Q: How does a binder grip a site that mixes exposed hydrophobic side chains with charges and bare backbone? The target here is a ketosteroid isomerase-like protein from Pseudomonadota, and the binder is a nanobody.

Target sequence: MSTENNKALVAEFFAHFKRKDVQKALDMMSDDATWWIGGKPELFPMCGLKSKAEMGAILNELVPGTEDGLAITPSGMIAEGNKVACEAESYGVLGNGRVYNNEYHFLVELRDGKITAVKEYLDTMHTADVLKG

Starting nanobody: QVQLVESGGGLVQAGGSLRLSCAASGFDGWVWRMEWYRQAPGKEREGVARLSIPGHGTRYADSVKGRFTISRDNAKNTVYLQMNSLKPEDTAVYYCNVLALELYGRLRNYWGQGTQVTVSA

In silico complex, binder last:
Amino acid sequence: MSTENNKALVAEFFAHFKRKDVQKALDMMSDDATWWIGGKPELFPMCGLKSKAEMGAILNELVPGTEDGLAITPSGMIAEGNKVACEAESYGVLGNGRVYNNEYHFLVELRDGKITAVKEYLDTMHTADVLKG
Amino acid sequence: QVQLVESGGGLVQAGGSLRLSCAASGFDGWVWRMEWYRQAPGKEREGVARLSIPGHGTRYADSVKGRFTISRDNAKNTVYLQMNSLKPEDTAVYYCNVLALELYGRLRNYWGQGTQVTVSA
């Protein structure tokens, strides 16, 4: 299956967060999939490598609480082999009206139609400002 | 060490009010959810009020809606439960629970020691 199919899978993956369908997004990941978030641990506790279950717990605390979901909108994708590099922007309105509007680079690895790894690079200062509380 | 200390419990007559406080300290990460639970003698612990952070809103058990209000003082890292129009069936030990996002994104629950609320007829 082609690099175009891999791009389509990544787009579908992100669309689930807008729909608040965290479990459906997780179902697109393999059981042993990982999710890494960039940042320095002394400044950004959300950083580092997470299992599928660990990241799922984070997403389930964040996404259902948004007013209209967490839109993650790709602005461009490059694919080669089993990898998709995706530039994206998020938009989500939290219960107190604050807006989470981050900018990202995602490197996504896929195998057999499943996501096996996500590496997430983002504006860590924005995340801390909005999600630290 | 993470520490949750409840206070503000006591004896009050039906129809009265109490304000519970839970002071949280020692967290290495972010506080993402604050909850009050209660446990009456011989019963299972039940959720009473939830405040999700940052601002996912509040939720209340049906039995306390309109009477209880959860709130937070961000500057003091303290959560409150304002309890009005108290009834004898509100008699219980009230516990604070915090969900923290700790280093490397690990979510962990912490519990306070509890504070007794007794509502006399």

A: It has to cover the greasy patches while leaving the polar groups with partners or with water. All structures and outcomes here are computed, and none is measured. Numbering runs sequentially along each chain, without an antibody scheme. Each trial alters the parent, the best design so far.

Q: What does G55K do in the binder's CDR2?

A: It ranks worse. Gly55 makes backbone hydrogen bonds to target Gly95 and Asn96. Lysine keeps the Asn96 bond but loses the other and lies against target Gly65, while binder His56 shifts from Gly65 to Asn96. The long side chain may be displacing the loop.

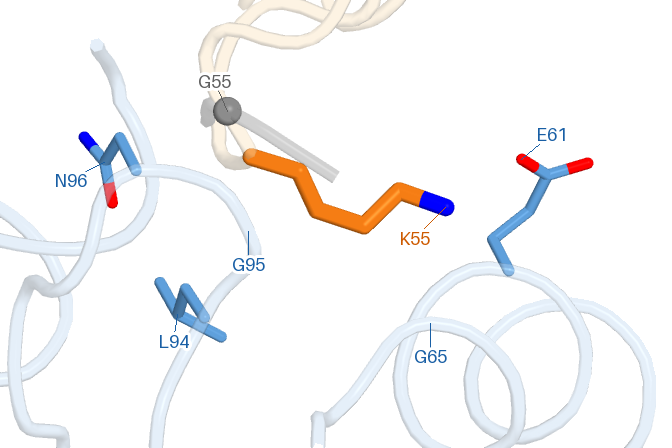
G55K near target Gly65, Gly95 and Asn96, with the old side chain gray, the new one orange and target residues blue. These views use one predicted model apiece and draw its polar contacts as dashes; the text counts only contacts that most of the models share.

Q: And W30I, in CDR1?

A: That ranks far worse. Trp30 spans target Phe44, Pro45, Met46, Ala128, Leu131 and Lys132. With isoleucine, the binder cannot be placed reliably, which suggests that a smaller hydrophobic group cannot stand in for the broad ring.

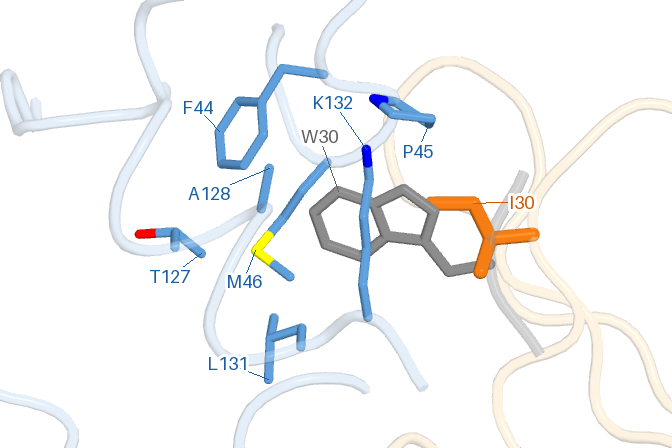
W30I with target Phe44, Pro45, Met46 and Leu131.

Q: What about P54Q, in CDR2?

A: The ranking holds about level. Proline rests on target Leu94 and Leu131, whereas glutamine touches Leu62 instead, apparently an even trade.

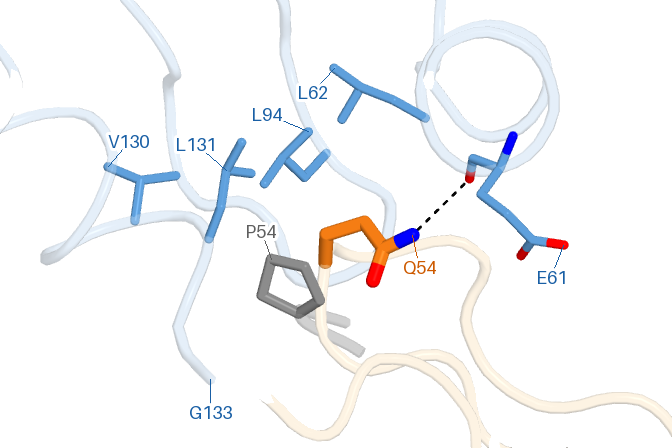
P54Q with target Leu62, Leu94 and Leu131.

Q: How does L99G fare in CDR3?

A: Far worse than the parent. Leu99 lies against target Glu61, which also pairs with binder Arg33. Glycine makes no lasting contact, and a new salt bridge from binder Arg50 to Glu61 does not compensate. Removing the side chain probably leaves a gap and loosens the loop.

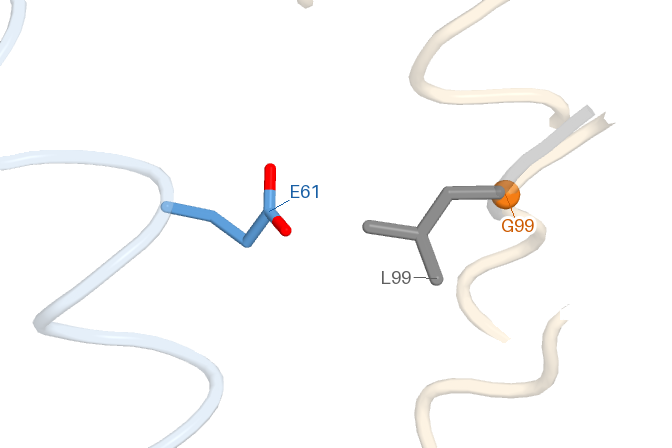
L99G with target Glu61.

Q: What happens with I53V, in CDR2?

A: It ranks about the same. Both side chains touch target Gly133, so the extra carbon seems dispensable. Binder His56 moves from target Gly65 to Asn96.

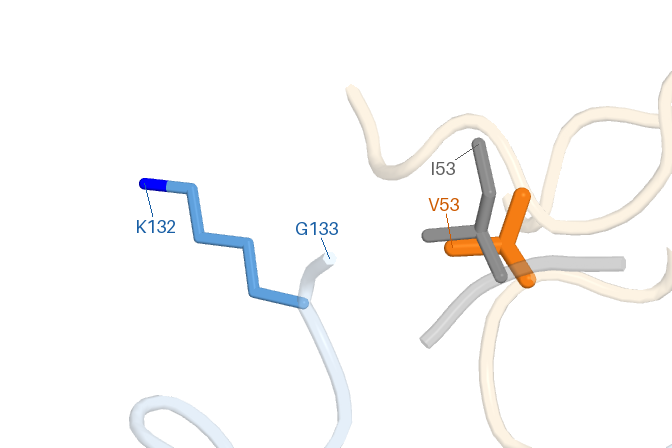
I53V with target Lys132 and Gly133.

Q: And Y104L, in CDR3?

A: The design ranks worse. Tyr104 lies on target Pro41 and Cys47, and its backbone hydrogen-bonds to Pro45. Leucine keeps only that bond, and binder Pro54 leaves target Leu131. Binder Arg106 gains a salt bridge to target Glu54, but the ring's packing appears to be worth more.

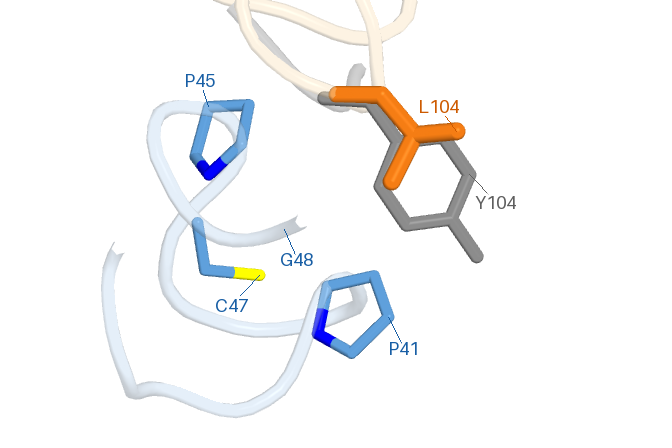
Y104L with target Pro41, Pro45 and Cys47.

Q: What does L103R do next door?

A: It leaves the ranking much as it is. Arginine touches target Pro41 as leucine does, plausibly using its hydrocarbon stem while the charge stays in water.

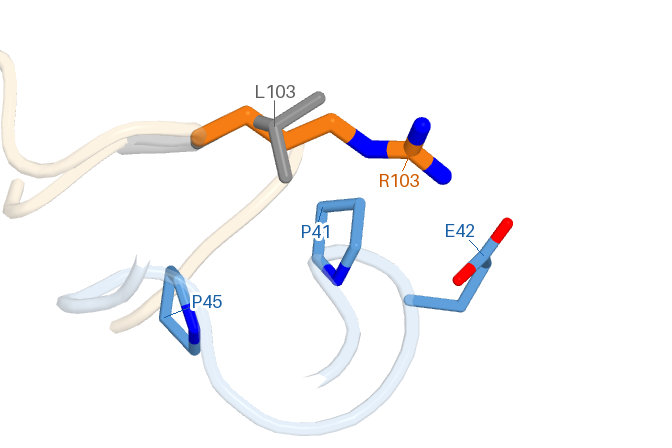
L103R with target Pro41, Glu42 and Pro45.

Q: What about I53K?

A: This one ranks far worse. Lysine still touches target Gly133, so the contacts do not explain the drop. Since valine is tolerated, the position may need a branched, uncharged side chain.

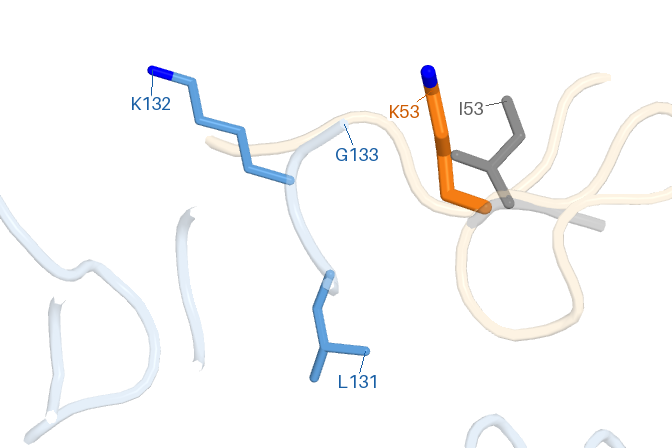
I53K with target Leu131, Lys132 and Gly133.

Q: How does Y104I compare with the parent?

A: It ranks far worse. Like leucine, isoleucine keeps the backbone bond to target Pro45 and gives up Pro41 and Cys47. Its steeper fall might reflect branching close to the backbone, though the contacts cannot show that.

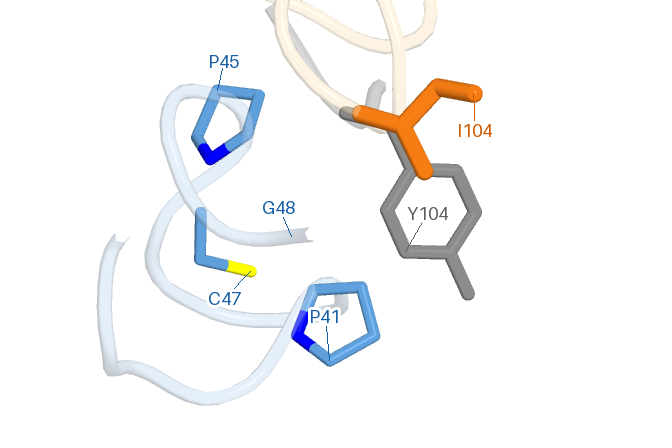
Y104I with target Pro41, Pro45 and Cys47.

Q: And V31I, in CDR1?

A: The ranking hardly moves. Neither residue has a persistent contact with the target, so the added carbon presumably has little to act on.

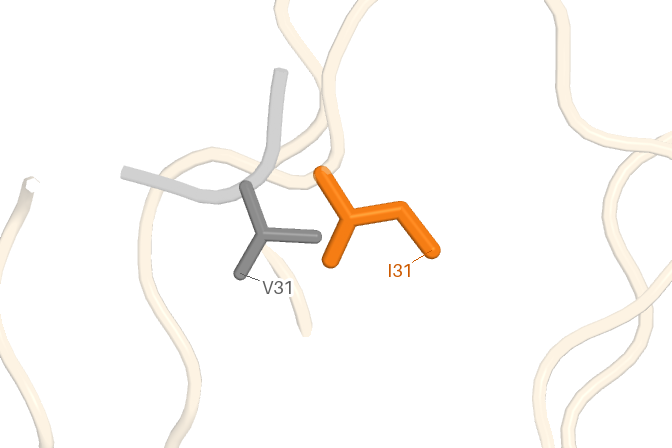
V31I, with no target residue near enough to draw.

Q: What comes of P54F?

A: It ranks better and becomes the parent. Phenylalanine keeps proline's contacts with target Leu94 and Leu131 and adds Glu61, Leu62 and Gly65. New backbone hydrogen bonds join binder Ile53 to target Gly95 and binder Gly55 to target Gly65, although binder His56 leaves Gly65. The ring seems to fill hydrophobic space that neither proline nor glutamine covers, settling the loop against the target.

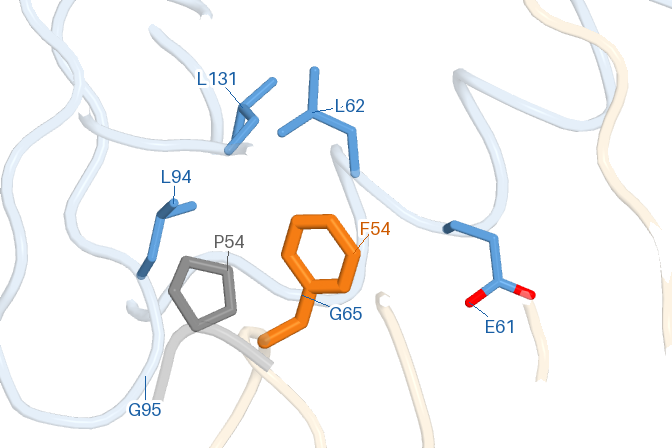
P54F with target Glu61, Leu62, Gly65, Leu94 and Leu131, the old binder laid onto the new pose.

Q: With Phe54 in place, what does Y104P do?

A: It ranks worse. Proline only grazes target Pro45 and Cys47, and it has no backbone NH to donate. The Pro45 hydrogen bond disappears, as does the one from binder Ile53 to target Gly95. Binder Arg106 pairs with target Glu54, again without making up the loss.

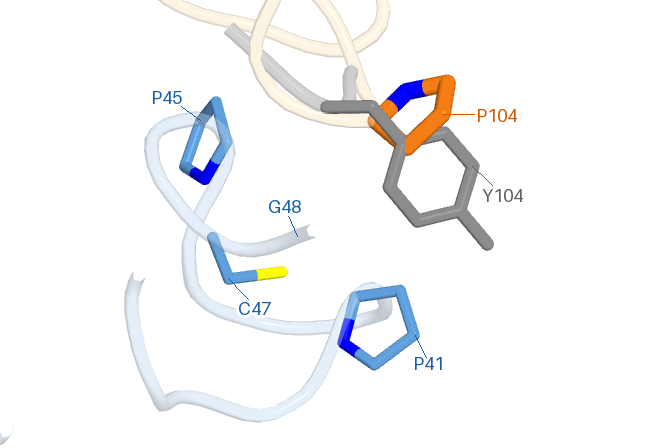
Y104P with target Pro41, Pro45 and Cys47.

Q: And Y104S?

A: Serine also ranks worse. It holds no steady contact with the target, and binder Leu103 comes away from target Pro41. A hydroxyl without the ring seems unable to keep this stretch seated.

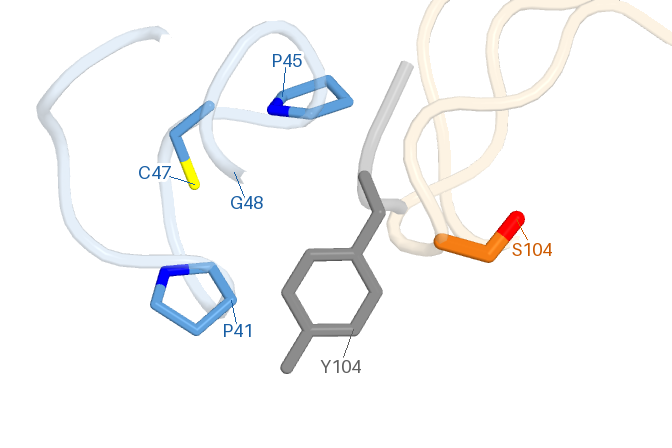
Y104S with target Pro41, Pro45 and Cys47.

Q: How does L103Y fare?

A: Worse than the parent. Leu103 now touches target Pro41 and Pro45, and tyrosine keeps only Pro45. The bond from binder Ile53 to target Gly95 goes, while binder Arg106 pairs with target Glu54. Leucine and arginine both reach Pro41, so a rigid ring may fit less easily here.

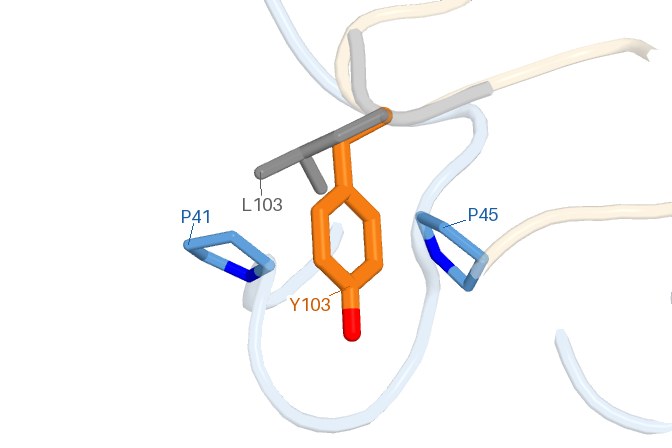
L103Y with target Pro41 and Pro45.

Q: What about W30Q?

A: The result ranks far worse. Of the patch under tryptophan, which in this parent includes target Thr127, glutamine retains only Leu131, hydrogen-bonding to its backbone. Binder Trp32, Ile53 and Gly55 lose their hydrogen bonds to the target, while binder Phe54 and Asn74 gain others. Together with the isoleucine trial, this suggests that the large ring anchors the whole pose.

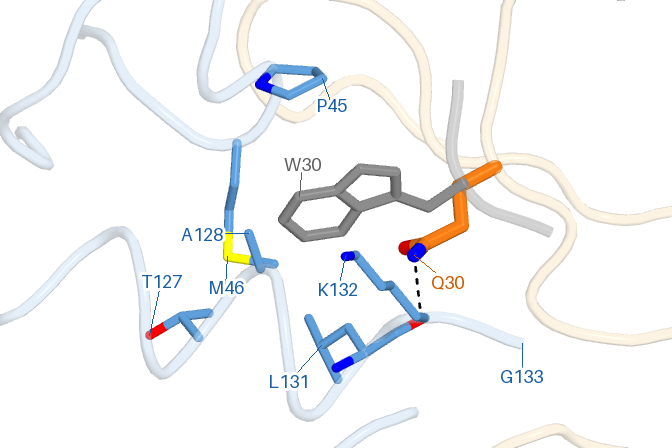
W30Q with target Pro45, Met46, Thr127 and Leu131.

Q: What does Y104K do?

A: It ranks worse. Lysine keeps the backbone bond to target Pro45 but not the packing on Pro41 and Cys47. Binder Trp30 also loses target Met46, Leu103 loses Pro41, and Ile53 loses its bond to Gly95. A long, flexible chain appears to be a poor substitute for a flat ring.

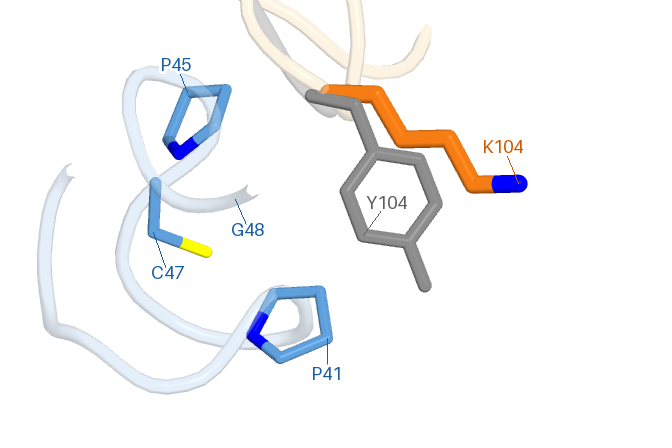
Y104K with target Pro41, Pro45 and Cys47.

Q: And G105A, in CDR3?

A: That substitution ranks worse. The backbone bond to target Pro45 survives, and the methyl meets target Met46, Lys50 and Ile58, but binder Trp32 loses Met46. The added contacts may amount to crowding, or the loop may need glycine's backbone freedom.

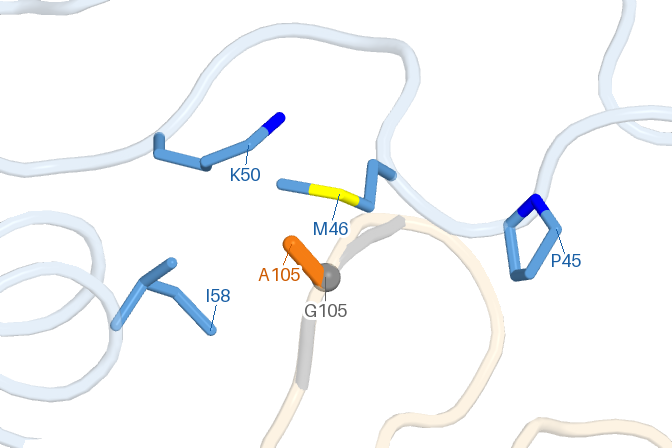
G105A with target Pro45, Met46, Lys50 and Ile58.

Q: What happens with G55A?

A: It ranks better and is carried forward. Alanine keeps glycine's backbone bond to target Gly65, drops the one to Gly95, and packs against Thr66 and Glu67, while binder Phe54 loses target Leu94. A methyl may fit and steady the loop where lysine is too long, although lysine was tried in a parent that still had Pro54.

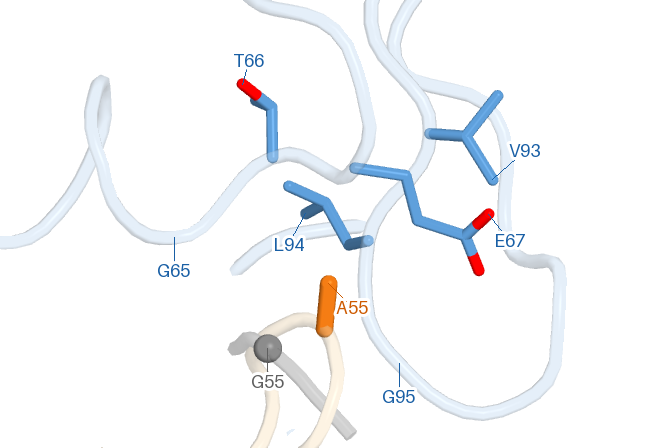
G55A with target Gly65, Thr66, Glu67 and Gly95.

Q: Which design is best overall?

A: The one carrying P54F and G55A, which ranks better than the start and has a confidently predicted interface.

Final nanobody: QVQLVESGGGLVQAGGSLRLSCAASGFDGWVWRMEWYRQAPGKEREGVARLSIFAHGTRYADSVKGRFTISRDNAKNTVYLQMNSLKPEDTAVYYCNVLALELYGRLRNYWGQGTQVTVSA

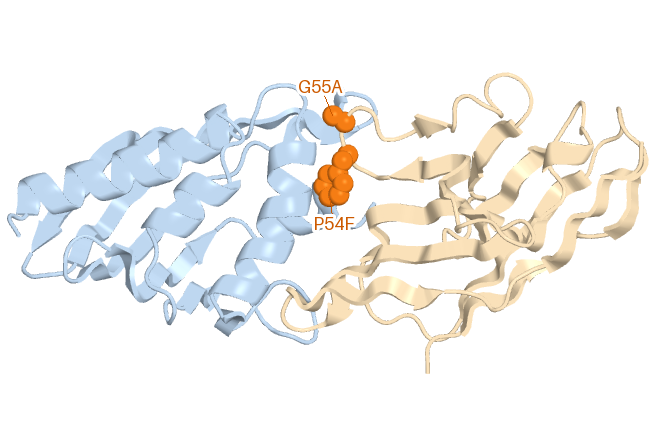
The final complex, with the target pale blue, the binder pale orange and the side chains that differ from the start as orange spheres.

Q: So what does this target want from a binder?

A: The predictions favor aromatic rings at its hydrophobic patches: binder Trp30 across target Phe44 to Met46 and the helix around Leu131, Tyr104 on target Pro41 and Cys47, and Phe54 by target Leu62. They also favor keeping binder Leu99 against target Glu61, a branched hydrophobic residue at 53, alanine at 55 and glycine at 105, with backbone hydrogen bonds to target Pro45, Gly65 and Gly95. Binder Trp32, Arg33, Leu101 and Leu107 contribute modelled contacts but are untested.

Binder position 31 tolerates isoleucine, and 103 tolerates arginine. The predictions argue against giving up the rings at 30 or 104, stripping the side chain from 99, putting lysine at 53 or 55, and placing tyrosine at 103 or even a methyl at 105.